Antibody side chains at the surface of a DUF424 protein

The starting design was an antibody Fv that sat mainly against the strands of a DUF424 domain-containing protein from Methanomicrobiales. None of these binders was made or tested; all structures and binding effects were computed.

Target sequence: MLLRIHRSAENREVVGICDRELVGKTLNEGPVSISITSAFFGDTPASEEEIRRALDTSDNITMFGERCITLAIEHGAIDRESCKFVEGIPYATIIRL

Starting design: VH: QVQLVESGGGVVQPGRSLRLSCAASGFTIGDYNLHWVRQAPGKGLEWVAVIDEFDVFKYSVDSVKGRFTISRDNSKNTLFLQMNSLRAEDTAVYYCAKASRTSLLSIYLSVWGQGTTVTVSS VL: QSVLTQPPSVSAAPGQKVTISCSGSSSNIGRYAVSWYQQLPGTAPKLLIYDNNKRPSGIPDRFSGSKSGTSTTLGITGLQTGDEADYYCGTGLDSPYRWVFGGGTKLTVL

The two are predicted to dock like this:
Amino acid sequence: MLLRIHRSAENREVVGICDRELVGKTLNEGPVSISITSAFFGDTPASEEEIRRALDTSDNITMFGERCITLAIEHGAIDRESCKFVEGIPYATIIRL
Amino acid sequence: QVQLVESGGGVVQPGRSLRLSCAASGFTIGDYNLHWVRQAPGKGLEWVAVIDEFDVFKYSVDSVKGRFTISRDNSKNTLFLQMNSLRAEDTAVYYCAKASRTSLLSIYLSVWGQGTTVTVSS
Amino acid sequence: QSVLTQPPSVSAAPGQKVTISCSGSSSNIGRYAVSWYQQLPGTAPKLLIYDNNKRPSGIPDRFSGSKSGTSTTLGITGLQTGDEADYYCGTGLDSPYRWVFGGGTKLTVL
């Protein structure tokens, strides 16, 4: 799993988490198109502990893939009902406060 | 001075394609979420599509699904809307707009272009 | 059939006050801040109110916004003939990126 933390131009923390094998894919389903880029998600592996820490400390998180979504559900950061799918791949966006 | 200028509108037959451009000045287009909004003659505003500041998400309204593609070229500071398989109901003025935020849930369309007209008729 | 419901029209005399309502749900107005847009005849929309009740530079204080639950209201006092326009509420919809407008309200100044 990959983890990368960004600062937006409006000085907001934005976190990308994804399964490694998804990087480089463009996924399309109906009105949505998603590009899973190394520019956003990085190329550095992260431990499950690092990902759990990001889930606890960040308020703007974008996640793609079976492994990272399963970890987020088990951690209680999201529920199964809040997950979306594109080409059978689960994803979620977490916004708090 | 912040500005958006649309171009590429015209009169076309159903089933044809058009590409709209939206040139930005006074800000870096890659730093913001960008939208297309349209208005059919005598009708209200309809949101059409968004591209996020990281080029990860592109969303469109269901009525244009599979036909319209939003994109941008940061080196030219320009937003695009590729419109394929055009229909009479796509006839509208098309605006581009820049989103701004004061918080994660406080988003607004702060800057608008003047629009470009697309007419789809036989 | 907009997700956000506005009255189709309102009218009042110069110098009077009007309010324009916009009703939504917990997934839009109930969650996201509201903005209002003015469209003068033959022109592009422009931002009038943001963050529920804030005015951008250049918008006079006779324009105001408020929000309660899943409803929002634009108030205009001291009506002028130049205020004759279409007014739209707008907000986020069920994701951090998607957007929705109300159906619009035509203001006529008698």

Numbering ran sequentially along each chain, not by an antibody scheme. Heavy-chain CDR-H2 and the adjoining framework formed backbone hydrogen bonds with target Pro31, Ser33 and Ser35. CDR-H1 lay against target Ala9 and Glu10, CDR-H3 reached Glu10 and Ile95, and light-chain CDR-L3 touched Thr93 and Ile95. Each candidate was built from the best design so far, the parent sequence, and its replacements were kept only if predicted binding improved.

The first candidate combined heavy-chain F57R, R101F and S103T. Phe57 had rested against target Ile34, Thr62, Phe64 and Tyr91, Arg101 had made a salt bridge and a backbone hydrogen bond to target Glu10, and Ser103 had grazed target Arg12. Predicted affinity, with the parent sequence as reference, decreased sharply. No reliable pose emerged. Placing a charge in a largely nonpolar patch was a plausible cause, though the replacements were not separated.

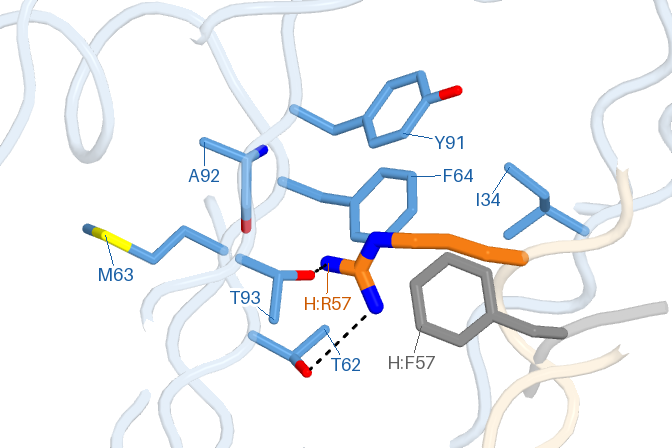
Heavy-chain F57R is shown with the old side chain gray, the new one orange, and target residues, including Ile34, Thr62, Phe64 and Tyr91, blue. Each close-up shows one of several predicted models, with close polar atoms joined by dashes; the text follows the consensus of the predictions, so the two can differ.

Heavy-chain T102I replaced a threonine that only brushed target Arg12. Modelled binding was worse than that of the parent sequence. Isoleucine found no lasting contact, and heavy-chain Leu104 lost its contact with target Asp59, suggesting that the larger, nonpolar side chain shifted the loop.

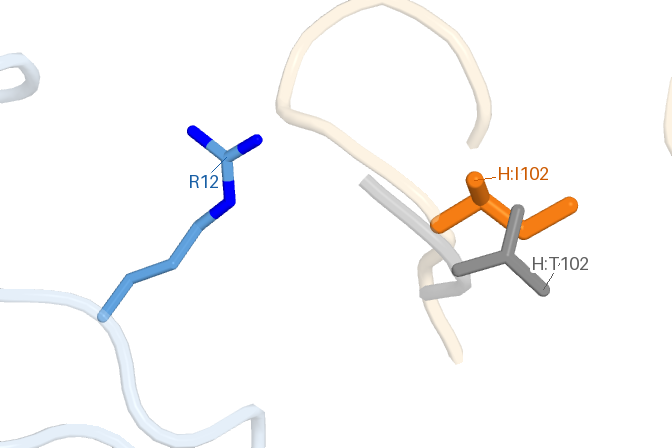
Heavy-chain T102I is shown beside target Arg12.

Heavy-chain E53V, F54Y and V56S came together. Glu53 had skimmed target Ser8 and Ala9, and Phe54 had nestled against target His6, Val14 and Phe40. Val56 had touched target Phe40 and Phe64 while pairing its backbone with Ser35. Applied to this binder, the set was predicted to be highly detrimental. The complex could not be modelled with confidence, perhaps because two new hydroxyl groups faced a surface suited to hydrocarbon.

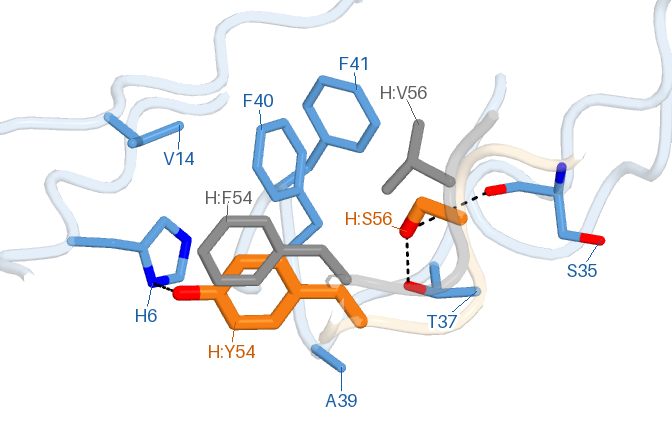
Heavy-chain V56S and F54Y are shown near target His6, Val14, Ser35 and Phe40.

Heavy-chain F57M exchanged the ring lying against target Ile34, Thr62, Phe64 and Tyr91 for a flexible chain. Computed affinity decreased relative to the parent sequence. Methionine kept these contacts except Thr62. A rigid, flat ring probably fitted this partly aromatic patch better, so being hydrophobic appeared insufficient.

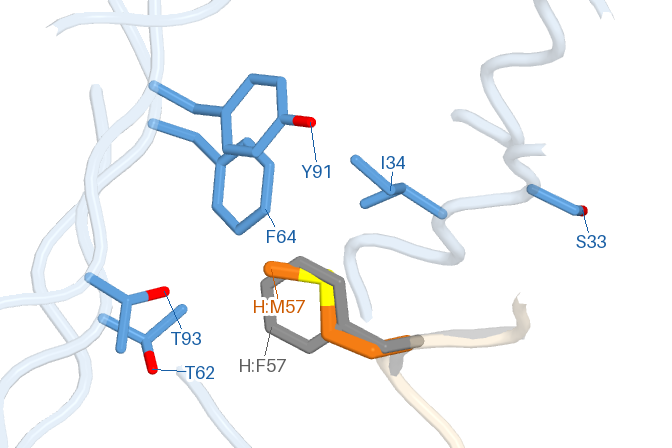
Heavy-chain F57M is shown with target Ile34, Thr62, Phe64 and Tyr91.

Heavy-chain F54K put lysine where phenylalanine had met target His6, Val14 and Phe40. Predicted binding was far worse than that of the parent sequence, and no dependable pose was found. Lysine probably sacrificed the ring's packing while adding a charge that was costly to remove from water.

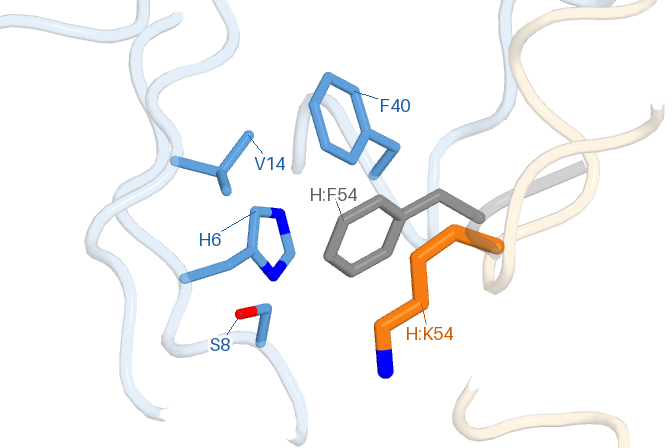
Heavy-chain F54K is overlaid on the earlier design's pose, with target His6, Ser8, Val14 and Phe40.

Light-chain D94W and S95R enlarged two residues that had grazed target Lys84. The pair was predicted to be strongly detrimental to binding. Trp94 reached target Asn60 and Ile95, and Arg95 reached target Thr93. However, heavy-chain Leu104 left target Asp59, and heavy-chain Arg101 came close to target Arg12. Disturbed packing and repulsion between the arginines may have outweighed the added contacts.

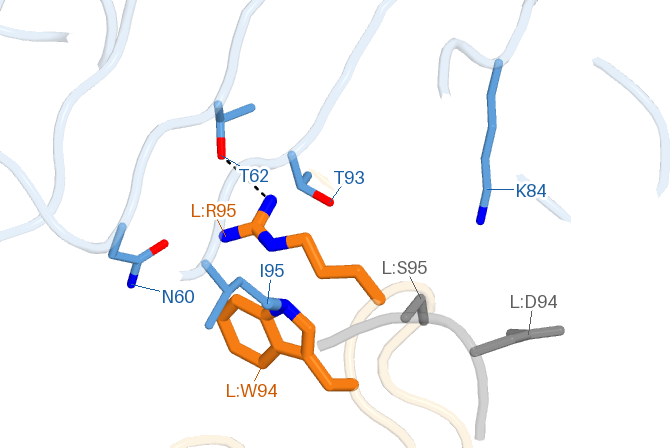
Light-chain S95R and D94W are shown with target Asn60, Lys84, Thr93 and Ile95.

The next candidate carried heavy-chain K58G and L105I. Lys58 had shared a backbone hydrogen bond with target Ser33, and Leu105 had leaned on target Ile95. Expected affinity fell below that of the parent sequence. Gly58 kept the bond, while Ile105 touched target Leu97 instead of Ile95. Either a more flexible backbone or the altered packing could have been responsible.

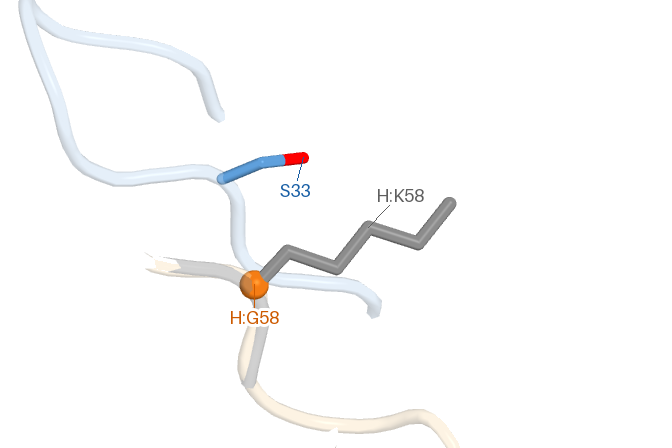
Heavy-chain K58G is shown beside target Ser33.

Heavy-chain R101F was then paired with light-chain A33G. Arg101 had held target Glu10 through both charge and backbone, whereas Ala33 had no persistent target contact. Predicted binding was better than that of the parent sequence, and both replacements were carried forward. Phe101 gave up those bonds but lay against target Glu10 and Arg12, and heavy-chain Glu53 gained a salt bridge to Arg12. Removing a positive charge near that arginine may have helped, although a contribution from A33G could not be excluded.

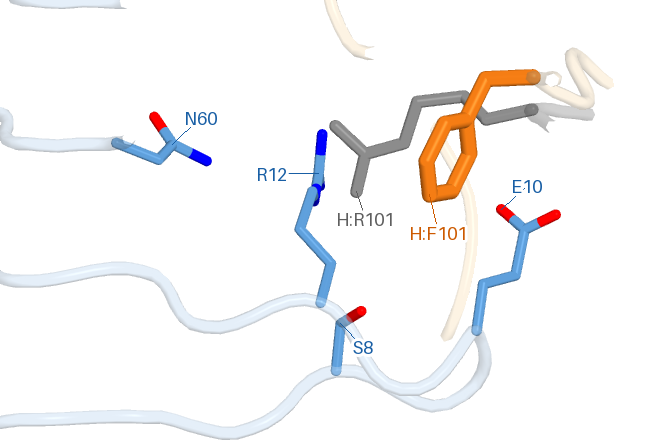
Heavy-chain R101F is shown with target Ser8, Glu10, Arg12 and Asn60.

Light-chain P96V replaced a proline resting on target Ile95. Applied to this binder, it was predicted to be beneficial, and it joined the parent sequence. Valine only brushed Ile95, while heavy-chain Phe101 traded its packing against target Glu10 for a backbone hydrogen bond to it. The local contacts did not explain the gain; releasing proline's constraint may have let neighbouring loops settle.

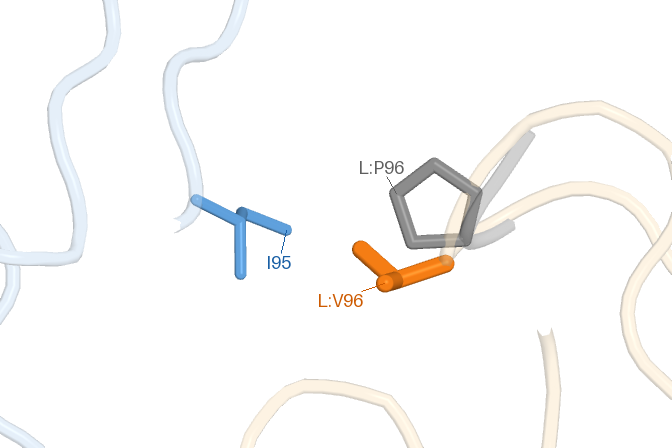
Light-chain P96V is shown beside target Ile95.

Heavy-chain S100N and F101W followed. Ser100 had scarcely reached target Glu10, and Phe101 had bonded to it through the backbone while lying against target Arg12. Predicted affinity, with the parent sequence as reference, decreased. Asn100 hydrogen-bonded to Glu10, both new side chains packed against it, and heavy-chain Phe54 gained target Ser8. Yet heavy-chain Leu104 lost contact with Arg12, possibly crowded out by the larger tryptophan.

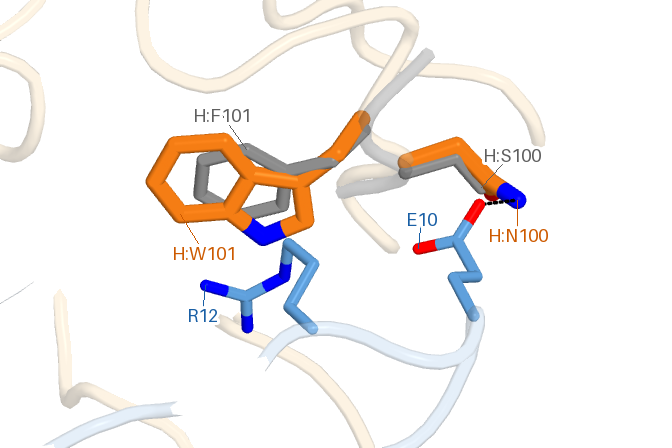
Heavy-chain F101W and S100N are shown with target Glu10 and Arg12.

Another candidate combined heavy-chain F54S, V56L and L104D. Phe54 had covered target His6, Val14 and Phe40, Val56 had engaged target Ser35 and Phe40, and Leu104 had lain among target Arg12, Asp59, Asn60 and Ile95. Computed binding was much worse than that of the parent sequence. The binder's placement was uncertain, but losing the ring and putting a negative charge near Asp59 were both plausible costs.

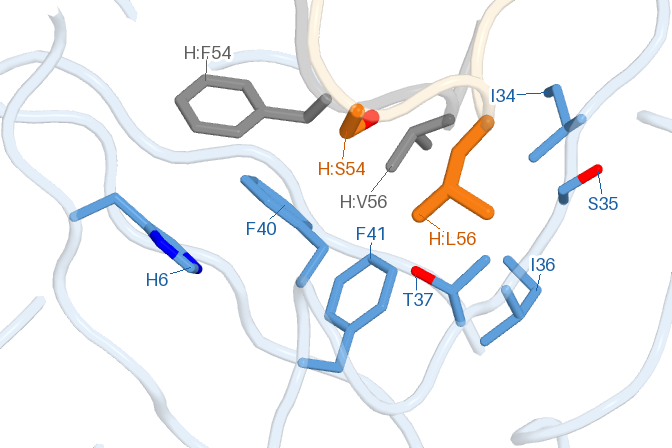
Heavy-chain V56L and F54S are overlaid on the earlier design's pose, near target His6, Ser35 and Phe40.

Heavy-chain E53D and F54V were tried with light-chain P96V's valine changed again, as V96F. Glu53 had formed the salt bridge with target Arg12, Phe54 had met target His6, Val14 and Phe40, and Val96 had skimmed target Ile95. The combination was predicted to be severely detrimental, and it yielded no trustworthy pose. The shorter heavy-chain residues may have fallen short of their partners, or the new light-chain ring may have crowded the interface.

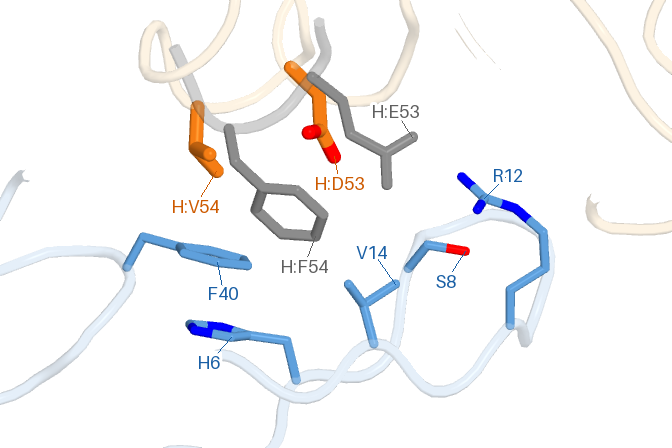
Heavy-chain E53D and F54V are overlaid on the earlier design's pose, near target His6, Arg12, Val14 and Phe40.

Heavy-chain L34T, S100N and T102S came next. Ser100 had grazed target Glu10, while Leu34 and Thr102 had no stable target contact. Predicted affinity increased over the parent sequence, and all three replacements were kept. Asn100 again packed against Glu10 and hydrogen-bonded to it, while Thr34 and Ser102 made no lasting contact. An amide donating to a carboxylate was a likely benefit, though it was never tested alone. The result also cast suspicion on tryptophan in the earlier S100N candidate.

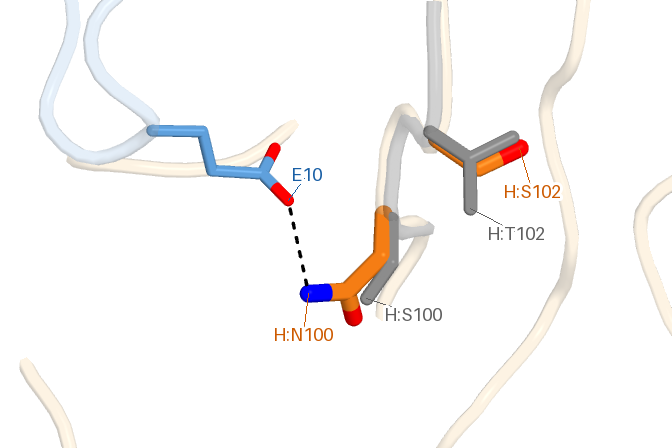
Heavy-chain S100N and T102S are shown with target Glu10.

Heavy-chain F101P replaced the residue whose backbone bonded to target Glu10 and whose side chain met target Arg12. Modelled binding was far worse than that of the parent sequence. Proline touched both residues, but the hydrogen bond disappeared, heavy-chain Asn100 lost Glu10, and heavy-chain Leu104 lost Arg12. Proline's missing backbone NH and restricted geometry probably disrupted this stretch of the loop.

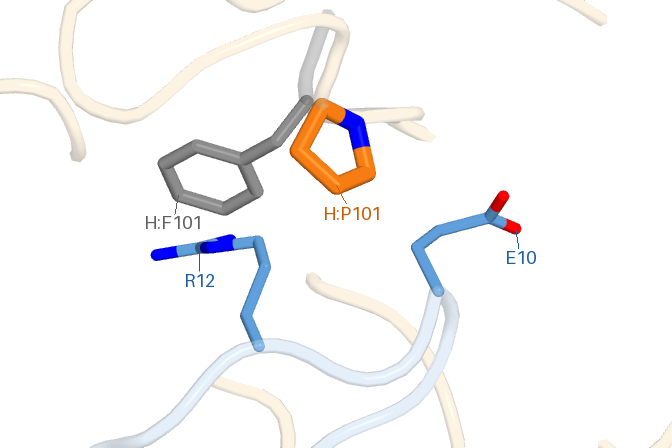
Heavy-chain F101P is shown with target Glu10 and Arg12.

Heavy-chain L104F enlarged a leucine seated among target Arg12, Asp59, Asn60, Ile95 and Leu97. Applied to this binder, it was predicted to be detrimental. Phenylalanine retained all but Leu97, and light-chain Val96 gained packing against target Ile95. Leucine's branched shape presumably suited the site better than a flat ring.

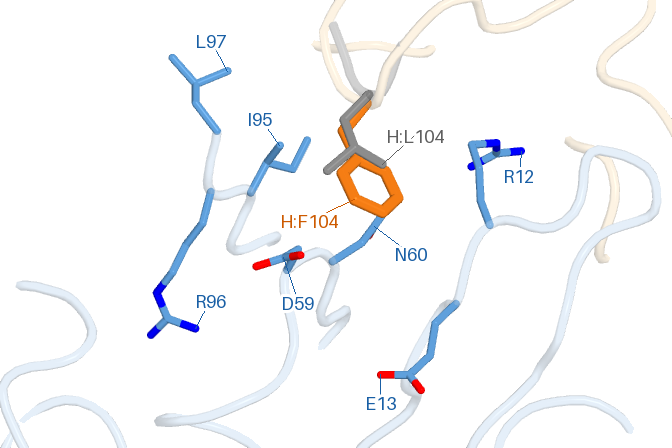
Heavy-chain L104F is shown with target Arg12, Asp59, Asn60, Ile95 and Leu97.

Heavy-chain V56D and N100Y altered separate loops. Val56 had paired with the backbone of target Ser35 and touched Phe40, while Asn100 had bonded to target Glu10. Expected affinity dropped steeply relative to the parent sequence. The binder adopted a different pose, with Asp56 grazing target Ser38 and Tyr100 against target Ser8 and Ala9. A carboxylate beside Phe40, a bulky ring beside Glu10, or both may have disfavored the original arrangement.

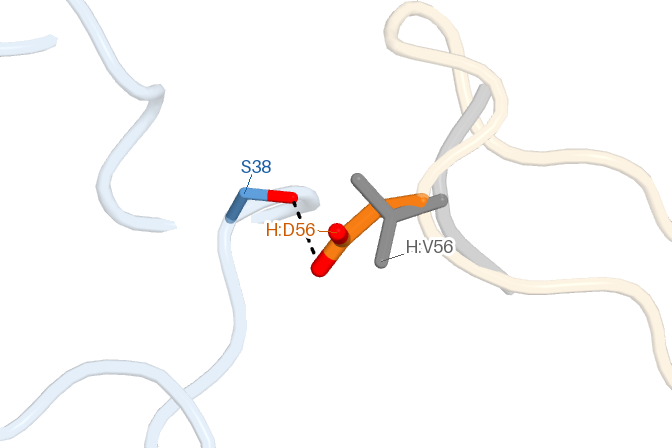
Heavy-chain V56D is shown near target Ser38, with the old binder overlaid on the new pose.

Heavy-chain F54P, Y59L and N100Y were also combined. Phe54 had contacted target His6, Val14 and Phe40, Tyr59 had rested on target Val32, and Asn100 had held target Glu10. Predicted binding was far worse than that of the parent sequence. The pose changed again: Pro54 brushed target Arg4, Leu59 had no steady partner, and Tyr100 lay against target Ser8 and Ala9. Weakening several anchors at once probably caused the move.

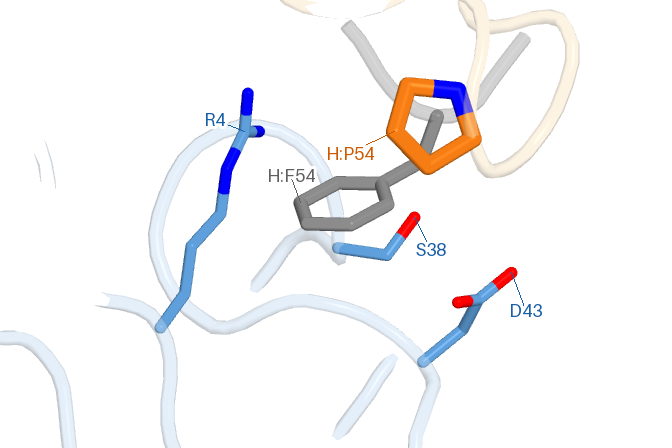
Heavy-chain F54P is shown near target Arg4, Ser38 and Asp43, with the old binder overlaid on the new pose.

The best design overall carried heavy-chain L34T, S100N, R101F and T102S with light-chain A33G and P96V. Its predicted binding was far better than that of the starting design, and its interface was modelled with confidence.

Final design: VH: QVQLVESGGGVVQPGRSLRLSCAASGFTIGDYNTHWVRQAPGKGLEWVAVIDEFDVFKYSVDSVKGRFTISRDNSKNTLFLQMNSLRAEDTAVYYCAKANFSSLLSIYLSVWGQGTTVTVSS VL: QSVLTQPPSVSAAPGQKVTISCSGSSSNIGRYGVSWYQQLPGTAPKLLIYDNNKRPSGIPDRFSGSKSGTSTTLGITGLQTGDEADYYCGTGLDSVYRWVFGGGTKLTVL

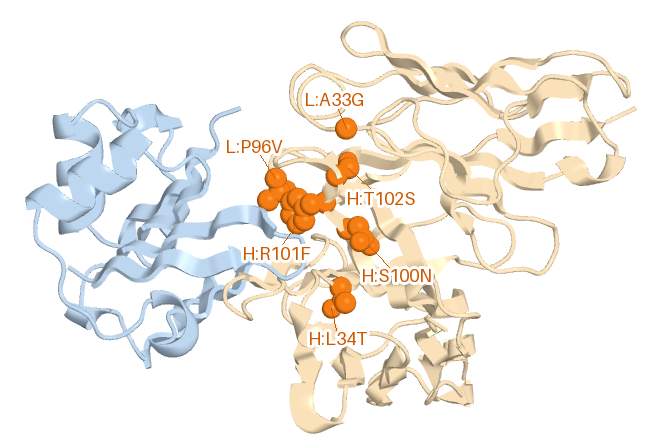
The whole final complex is shown with the target pale blue, the binder pale orange, and side chains that differ from the start as orange spheres.

The predictions favored a nonpolar anchor in heavy-chain CDR-H2: Phe54 against target His6, Val14 and Phe40, Val56 against target Phe40, and Phe57 against target Ile34, Thr62, Phe64 and Tyr91. Backbone bonds from heavy-chain positions 56, 58 and 60 ran alongside, and heavy-chain Glu53 supplied a negative charge for target Arg12. In CDR-H3, they favored a small amide at 100 and a free backbone NH at 101 for target Glu10, a phenyl ring at 101 for target Arg12, and leucines at 104 and 105 for target Ile95 and Leu97. At light-chain 96, they preferred valine to proline.

Single replacements argued against heavy-chain lysine at 54, methionine at 57, proline at 101, isoleucine at 102 and phenylalanine at 104. Combined replacements warned, less specifically, against charged or polar residues at heavy-chain 56 and 57, large rings at heavy-chain 100, tryptophan at heavy-chain 101, and added bulk in light-chain CDR-L3. Predicted binding was best when the nonpolar anchor stayed intact and CDR-H3 met target Glu10 and Arg12 with uncharged side chains.